Researcher: The surface our binder covers is a mostly helical patch on a GrpB family protein from Alteromonadaceae. The binder is a 63-residue minibinder built from strands.

Target sequence: MKHRERDKIEIVPYKKAWHEQFEIAKRCLLSTLSDICVCIDHIGSTSIPDMPAKDRIDIQIGVREISPAICNTINQRISKLNLPNAYMSQDHLPPNESCRADWRKIYLQGVTEQWSFKANIHIRKIDAKNFKYALLFRDYLSIDDDTAKAYAIFKQTLATQIPDDRDLYSQLKDPVCDLIMISARRWHEQTK

Starting binder: GKLLVEVTWEFDGREYTARVMEIDADDDDRRFLIQIFDGDEPVYKSMQIRKDGDFEFEFELEL

Co-folded model of the target and the binder:
């Protein structure tokens, strides 16, 4: 078995280019997946104004169903974009969540010669808990400056302390993201 | 143990603190204590063990 060296984690300052990157990817994805795709959203840290992040955008595609059959259909379509194959995957379950089906996704890396940047592409069932989680996380951090600054400091500090283990970095972030979501859900209830 | 990060923020009059520590141990595994507080009240605590590309929870206490 061969060891594969992983890239160091680097948190960079917010780049205005991330929005343009998303729009480029969205146009390509819509042209290829229009009958499957309900919506395409910019999510994650690169979608939050002034948020430092890894230089890799996160894209969420909403679909009506998650299944191996849908994954195969997606793979047939995206081959035209020279994208890597998508595969069935699983998001982490926040505290007090037990229904794994609500946290399933189809995932692929958005790496292709069609554009000059890197993306993570998450395909989730519309209105599932993981789909709503991603949108609410983005929306809340986009309007709550104090929490956004705290999250930025947390990410930068953690990456400095654990620069060599991307999976560990991601794992240790999950509880903090889930904590932020407690505040996000309270905020959402107040704005109904 | 070694404090890796501690961050506090406020929302709607509530103060939250997230703390991550690396715990010293005599074995080869790396151990991380994650603690989250709502004011003085602990609302999350876990000990996560990093082993050869995998994770194990020694314990986890949730909201």

Modeller: That patch mixes nonpolar side chains with polar and charged ones. All the structures and outcomes we discuss come from computation, with nothing measured in a laboratory.

Researcher: What does Q48N, on the binder's fourth strand, do?

Modeller: Predicted binding is weaker. Q48 hydrogen-bonds to the target's Q171, whereas the shorter asparagine rests against target L172 instead. The binder's Y16 also loses its hydrogen bond to target R186. These losses may explain the drop, and the starting design remains the current lead.

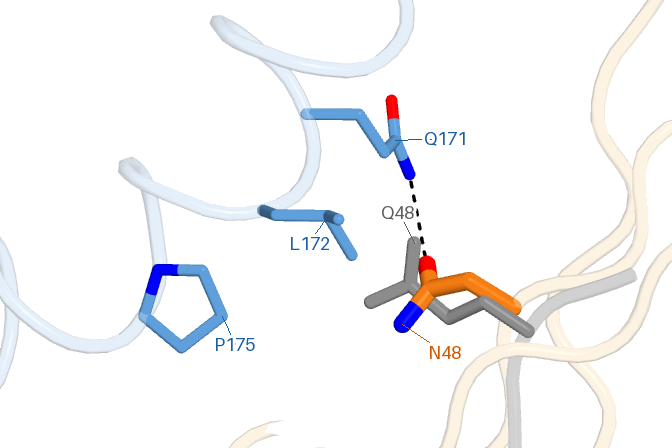
Q48N beside target Q171, L172 and P175, with the old side chain gray, the new one orange and target residues blue. These views use one predicted model apiece and draw its polar contacts as dashes; the text counts only contacts that most of the models share.

Researcher: And A18V, on the second strand?

Modeller: This design is predicted to bind far more tightly and becomes the current lead. Alanine only grazes target V176, while valine packs against both V176 and F154. Its extra methyl groups probably fill a nonpolar gap.

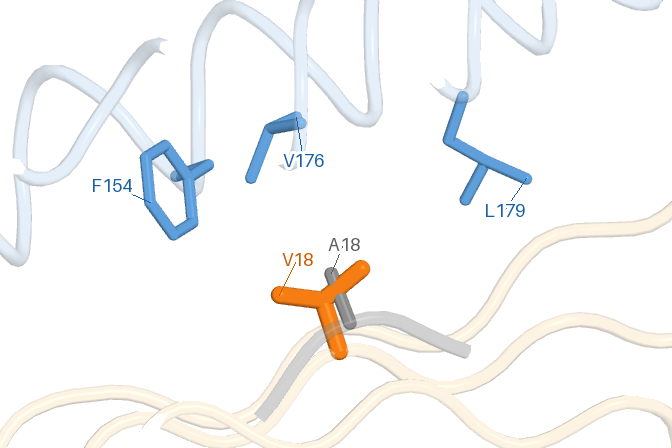
A18V with target F154, V176 and L179.

Researcher: How about L4M, Y16Q, F32L and F55M together?

Modeller: Predicted binding is much weaker, so none is kept. In the current lead, L4 meets target Q161, Y16 covers target L179, and F32 and F55 gather around target L168. Removing three aromatic rings may undermine that packing, but the variant cannot be placed reliably, and no single change can be blamed.

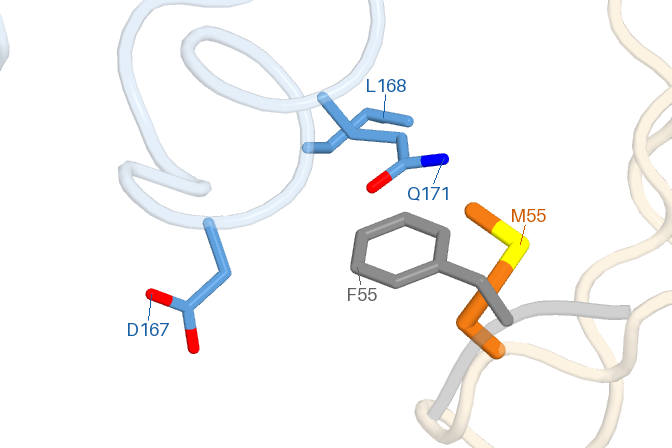
F55M laid onto the earlier design's pose, near target D167, L168 and Q171.

Researcher: What happens with F59E, on the fifth strand?

Modeller: The design is predicted to bind far more weakly and is dropped. Neither side chain keeps contact with the target, and binder V20 actually gains packing on target L172, so the contacts leave this result unexplained.

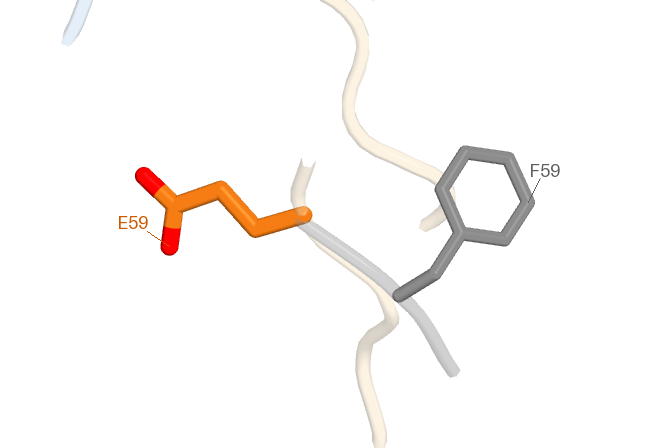
F59E, with no target residue near enough to draw.

Researcher: Suppose we combine L4H, V7M and I36V?

Modeller: Predicted binding is far weaker, and the current lead stays. There, L4 touches target Q161, V7 nestles among target A150, I153 and F154, and I36 lies on target P175 and L179. Methionine might crowd its site, or valine fall short, but without a dependable pose these are guesses.

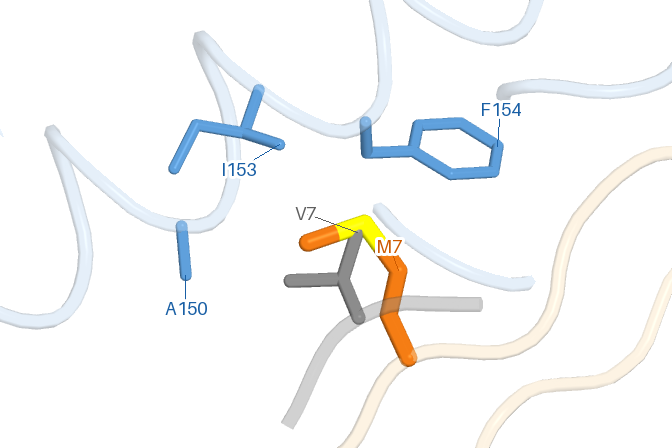
V7M with target A150, I153 and F154.

Researcher: What of T17I, F32Y and Q48N?

Modeller: They make predicted binding much weaker and are discarded. Position 17 has no lasting target contact either way. Tyrosine at 32 keeps target L168 but loses L172, and N48 gives up the hydrogen bond to target Q171. Binder K2 and F11 lose contacts too, which W9's new packing on target V176 apparently cannot offset.

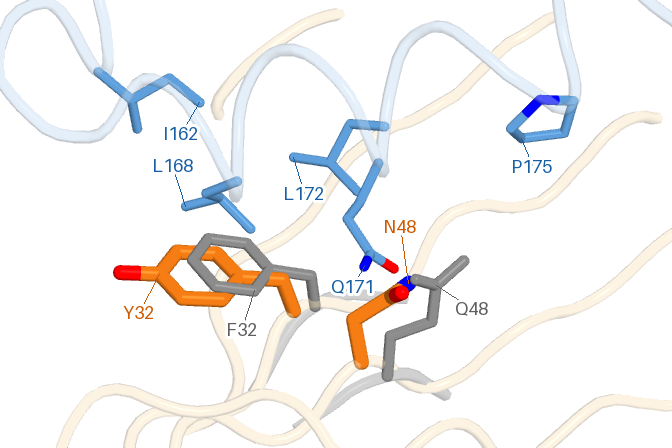
F32Y and Q48N among target I162, L168, Q171, L172 and P175.

Researcher: How do V7A, F11P and F55L fare?

Modeller: That design is predicted to bind more weakly, leaving the current lead in place. A7 scarcely reaches the patch valine filled, and P11 retains target S183 but loses Y140 and R186. L55 keeps phenylalanine's partners. This suggests trouble in the first strand, where proline could also disturb the backbone, though the changes are not separated.

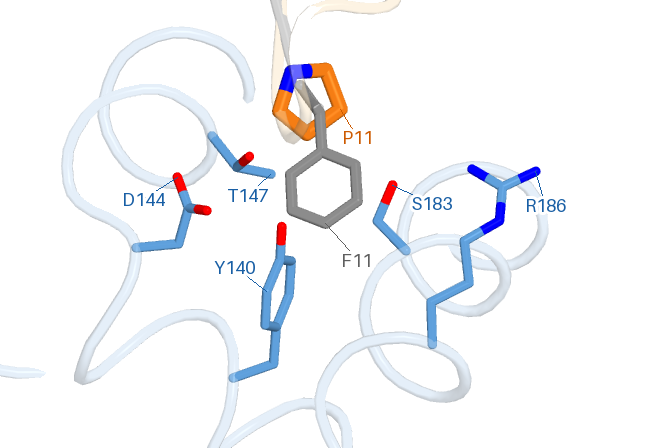
F11P near target Y140, T147, S183 and R186.

Researcher: And F11H, V20M, R30E and F57W?

Modeller: Much weaker binding is predicted, so these are set aside. Beforehand, F11 packs against target Y140, S183 and R186, and V20 against target F154, while R30 and F57 only brush the target. The new design has no trustworthy placement, so the effects of polarity, charge and bulk cannot be untangled.

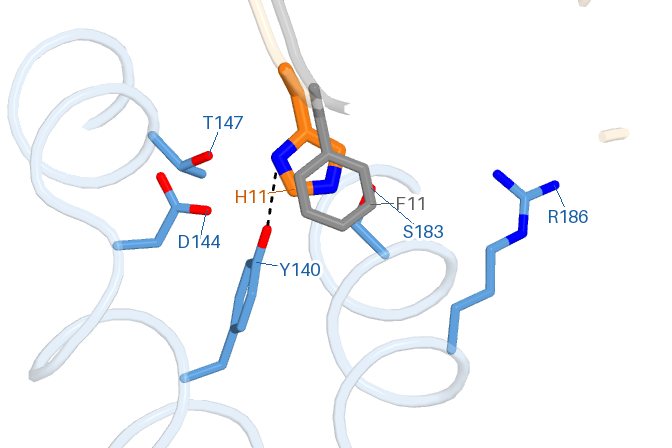
F11H near target Y140, T147, S183 and R186.

Researcher: What comes of K2H, V18M, Y44R and E62S?

Modeller: The combination is predicted to bind far more weakly and is not retained. It replaces K2, which hydrogen-bonds to target Q161, along with Y44 and E62, which rest on target P175 and P95 respectively. Methionine may also be too long for valine's niche by target F154 and V176, but the pose is too uncertain to tell.

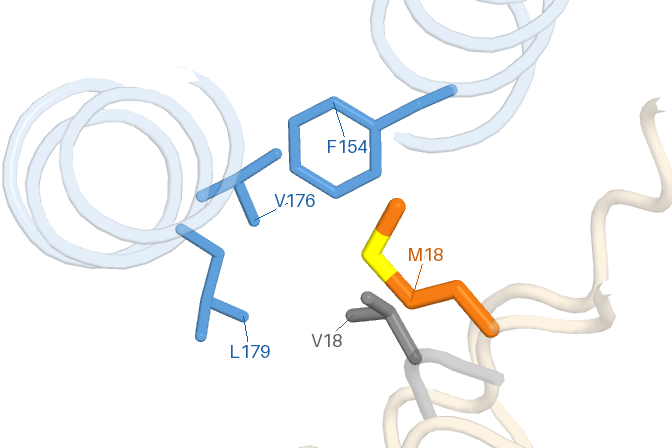
V18M with target F154, V176 and L179.

Researcher: What about I34T, on the third strand?

Modeller: Predicted binding is about the same, and the current lead keeps isoleucine. The smaller, more polar threonine holds target P175 but loses L172. Meanwhile binder Q48 gains packing on target Q171, and V7 loses target A150. The gain may partly balance the losses.

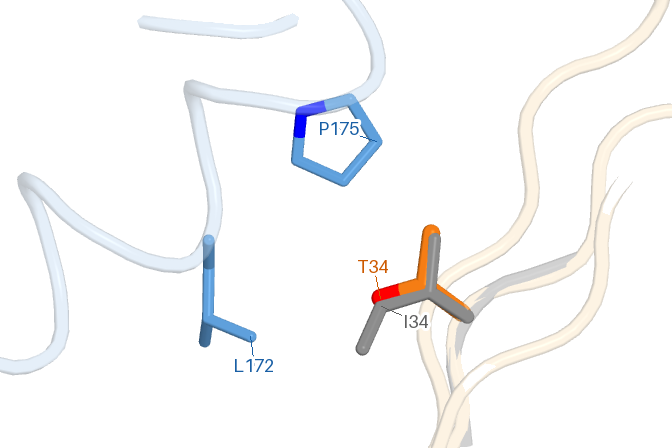
I34T beside target L172 and P175.

Researcher: How does the design with W9F, Q48N and E62R compare?

Modeller: Predicted binding is stronger, and all three changes enter the current lead. On the first strand, F9 keeps tryptophan's contacts with target T147, A150, L179 and I180, and adds Y151 and V176. Neighboring F11 trades target Y140 for T147, L179 and I180. N48 loses the hydrogen bond to target Q171, and R62 merely skims target P95. The smaller ring plausibly seats better, especially as Q48N alone was unfavorable, but no design isolates W9F.

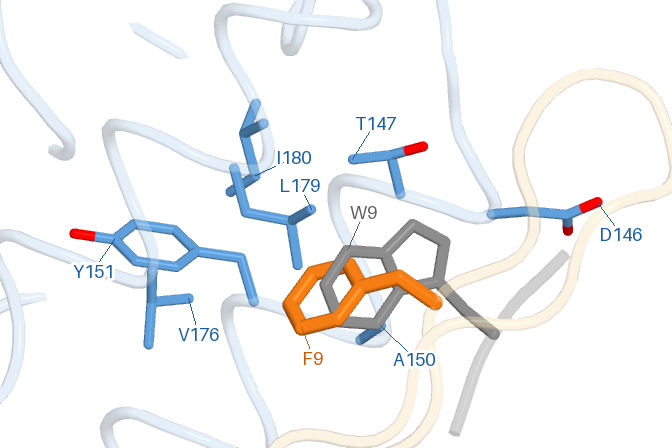
W9F among target T147, A150, Y151, V176, L179 and I180.

Researcher: What does L4H do by itself?

Modeller: It makes predicted binding far weaker, so leucine stays. Leucine packs against target Q161 and I162, whereas histidine makes only glancing contact with I162 and L168. The binder shifts, and although its E6 and V7 find new contacts, its V5 loses target F154, T157 and L158. Leucine probably helps hold the first strand in position.

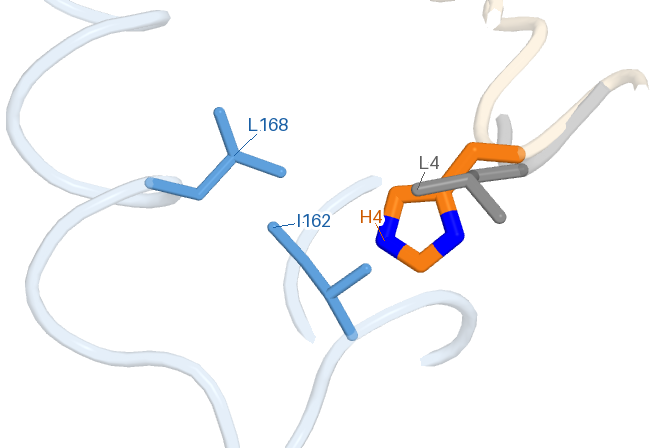
L4H near target I162 and L168, with the old binder laid onto the new pose.

Researcher: And F11L, farther along that strand?

Modeller: Predicted binding is essentially unchanged, and the current lead stands. Leucine preserves packing on target T147, L179 and S183 but not I180, and binder F9 loses L179. In possible compensation, the binder's loop residue D12 hydrogen-bonds to target S183 and leans on R186.

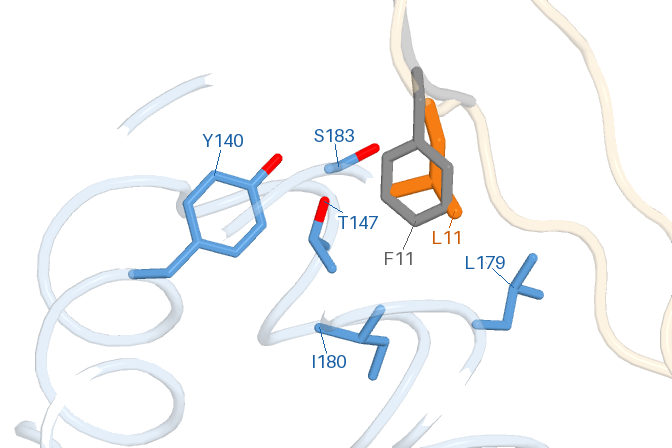
F11L with target Y140, T147, L179, I180 and S183.

Researcher: What if the change is F11R?

Modeller: Then the design is predicted to bind much more weakly and is rejected. No reliable pose emerges. Phenylalanine lies against target L179 and I180, a nonpolar surface that probably accommodates leucine much better than a charged arginine.

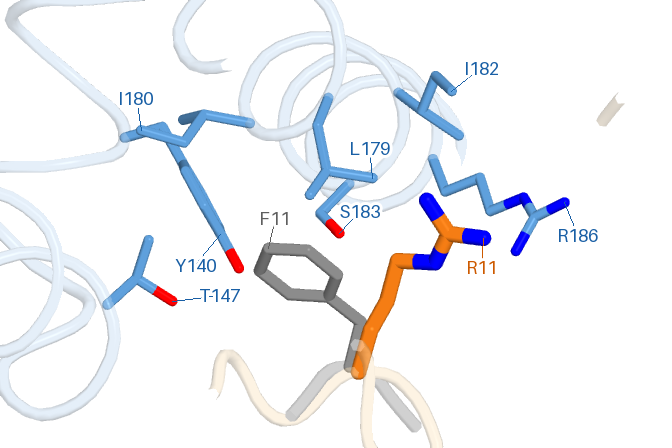
F11R near target T147, L179, I180, S183 and R186.

Researcher: How about F32Y, I36T, N48T and F55T?

Modeller: Weaker binding is predicted, and none carries forward. Y32 loses target I162, T36 loses target P175, and T48 remains in marginal contact. T55 exchanges packing on target L168 and Q171 for a hydrogen bond to Q171. Together, these more polar side chains seem to cover the surface less well.

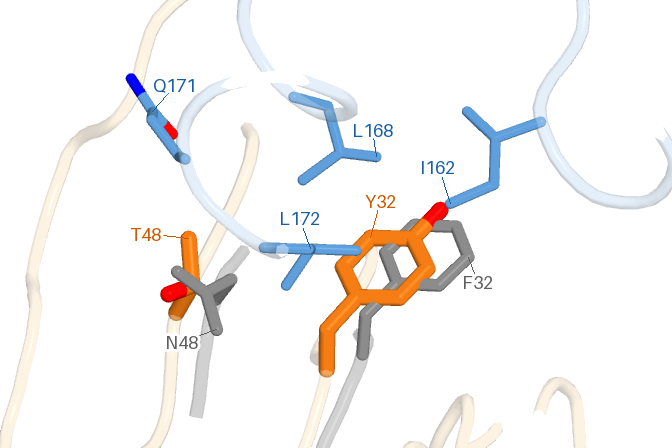
F32Y and N48T beside target I162, L168, Q171 and L172.

Researcher: What happens with F11L, I34L, V43I and F59E?

Modeller: This design is predicted to bind more tightly and becomes the current lead. L11 again gives up target I180 as D12 gains its hydrogen bond to target S183. L34 keeps target L172 and P175, N48 settles against target L168, and positions 43 and 59 make no steady contact. The contacts do not pin down the gain: F11L alone was neutral, and F59E was very unfavorable in an earlier background.

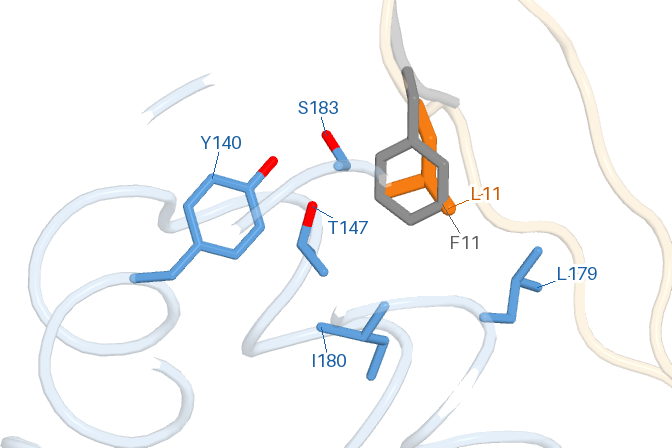
F11L among target Y140, T147, L179, I180 and S183.

Researcher: Which design is best overall?

Modeller: That one, with far stronger predicted binding than the start. It carries W9F, F11L, A18V, I34L, V43I, Q48N, F59E and E62R, and its interface is modelled with confidence.

Final binder: GKLLVEVTFELDGREYTVRVMEIDADDDDRRFLLQIFDGDEPIYKSMNIRKDGDFEFEEELRL

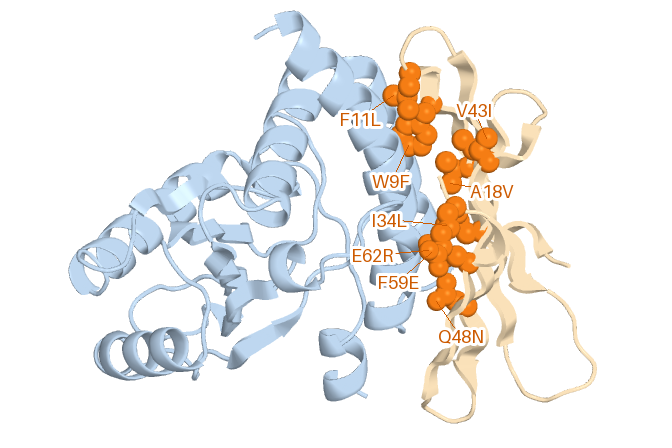
The final complex, with the target pale blue, the binder pale orange and side chains that differ from the start as orange spheres.

Researcher: So what does this target want from a binder?

Modeller: The predictions favor a nonpolar face with carefully sized side chains. The clearest case is valine at binder position 18, against target F154 and V176. Along the first strand, they favor leucine at 4 by target Q161, valines at 5 and 7 around target F154, probably phenylalanine at 9 reaching target Y151, and leucine or phenylalanine at 11 over target L179.

Binder F32 and F55 cover target L168, while Y16, L34, I36 and Y44 cover the stretch from target L172 to L179, with position 34 also tolerating threonine. Salt bridges join binder D12 to target R186 and binder R50 to target D165, though neither is tested separately.

The predictions argue against histidine at 4, arginine at 11, and shrinking or adding polarity to several packing residues at once. Q48N and F59E call for caution, since each weakens predicted binding alone even though both appear in the best design.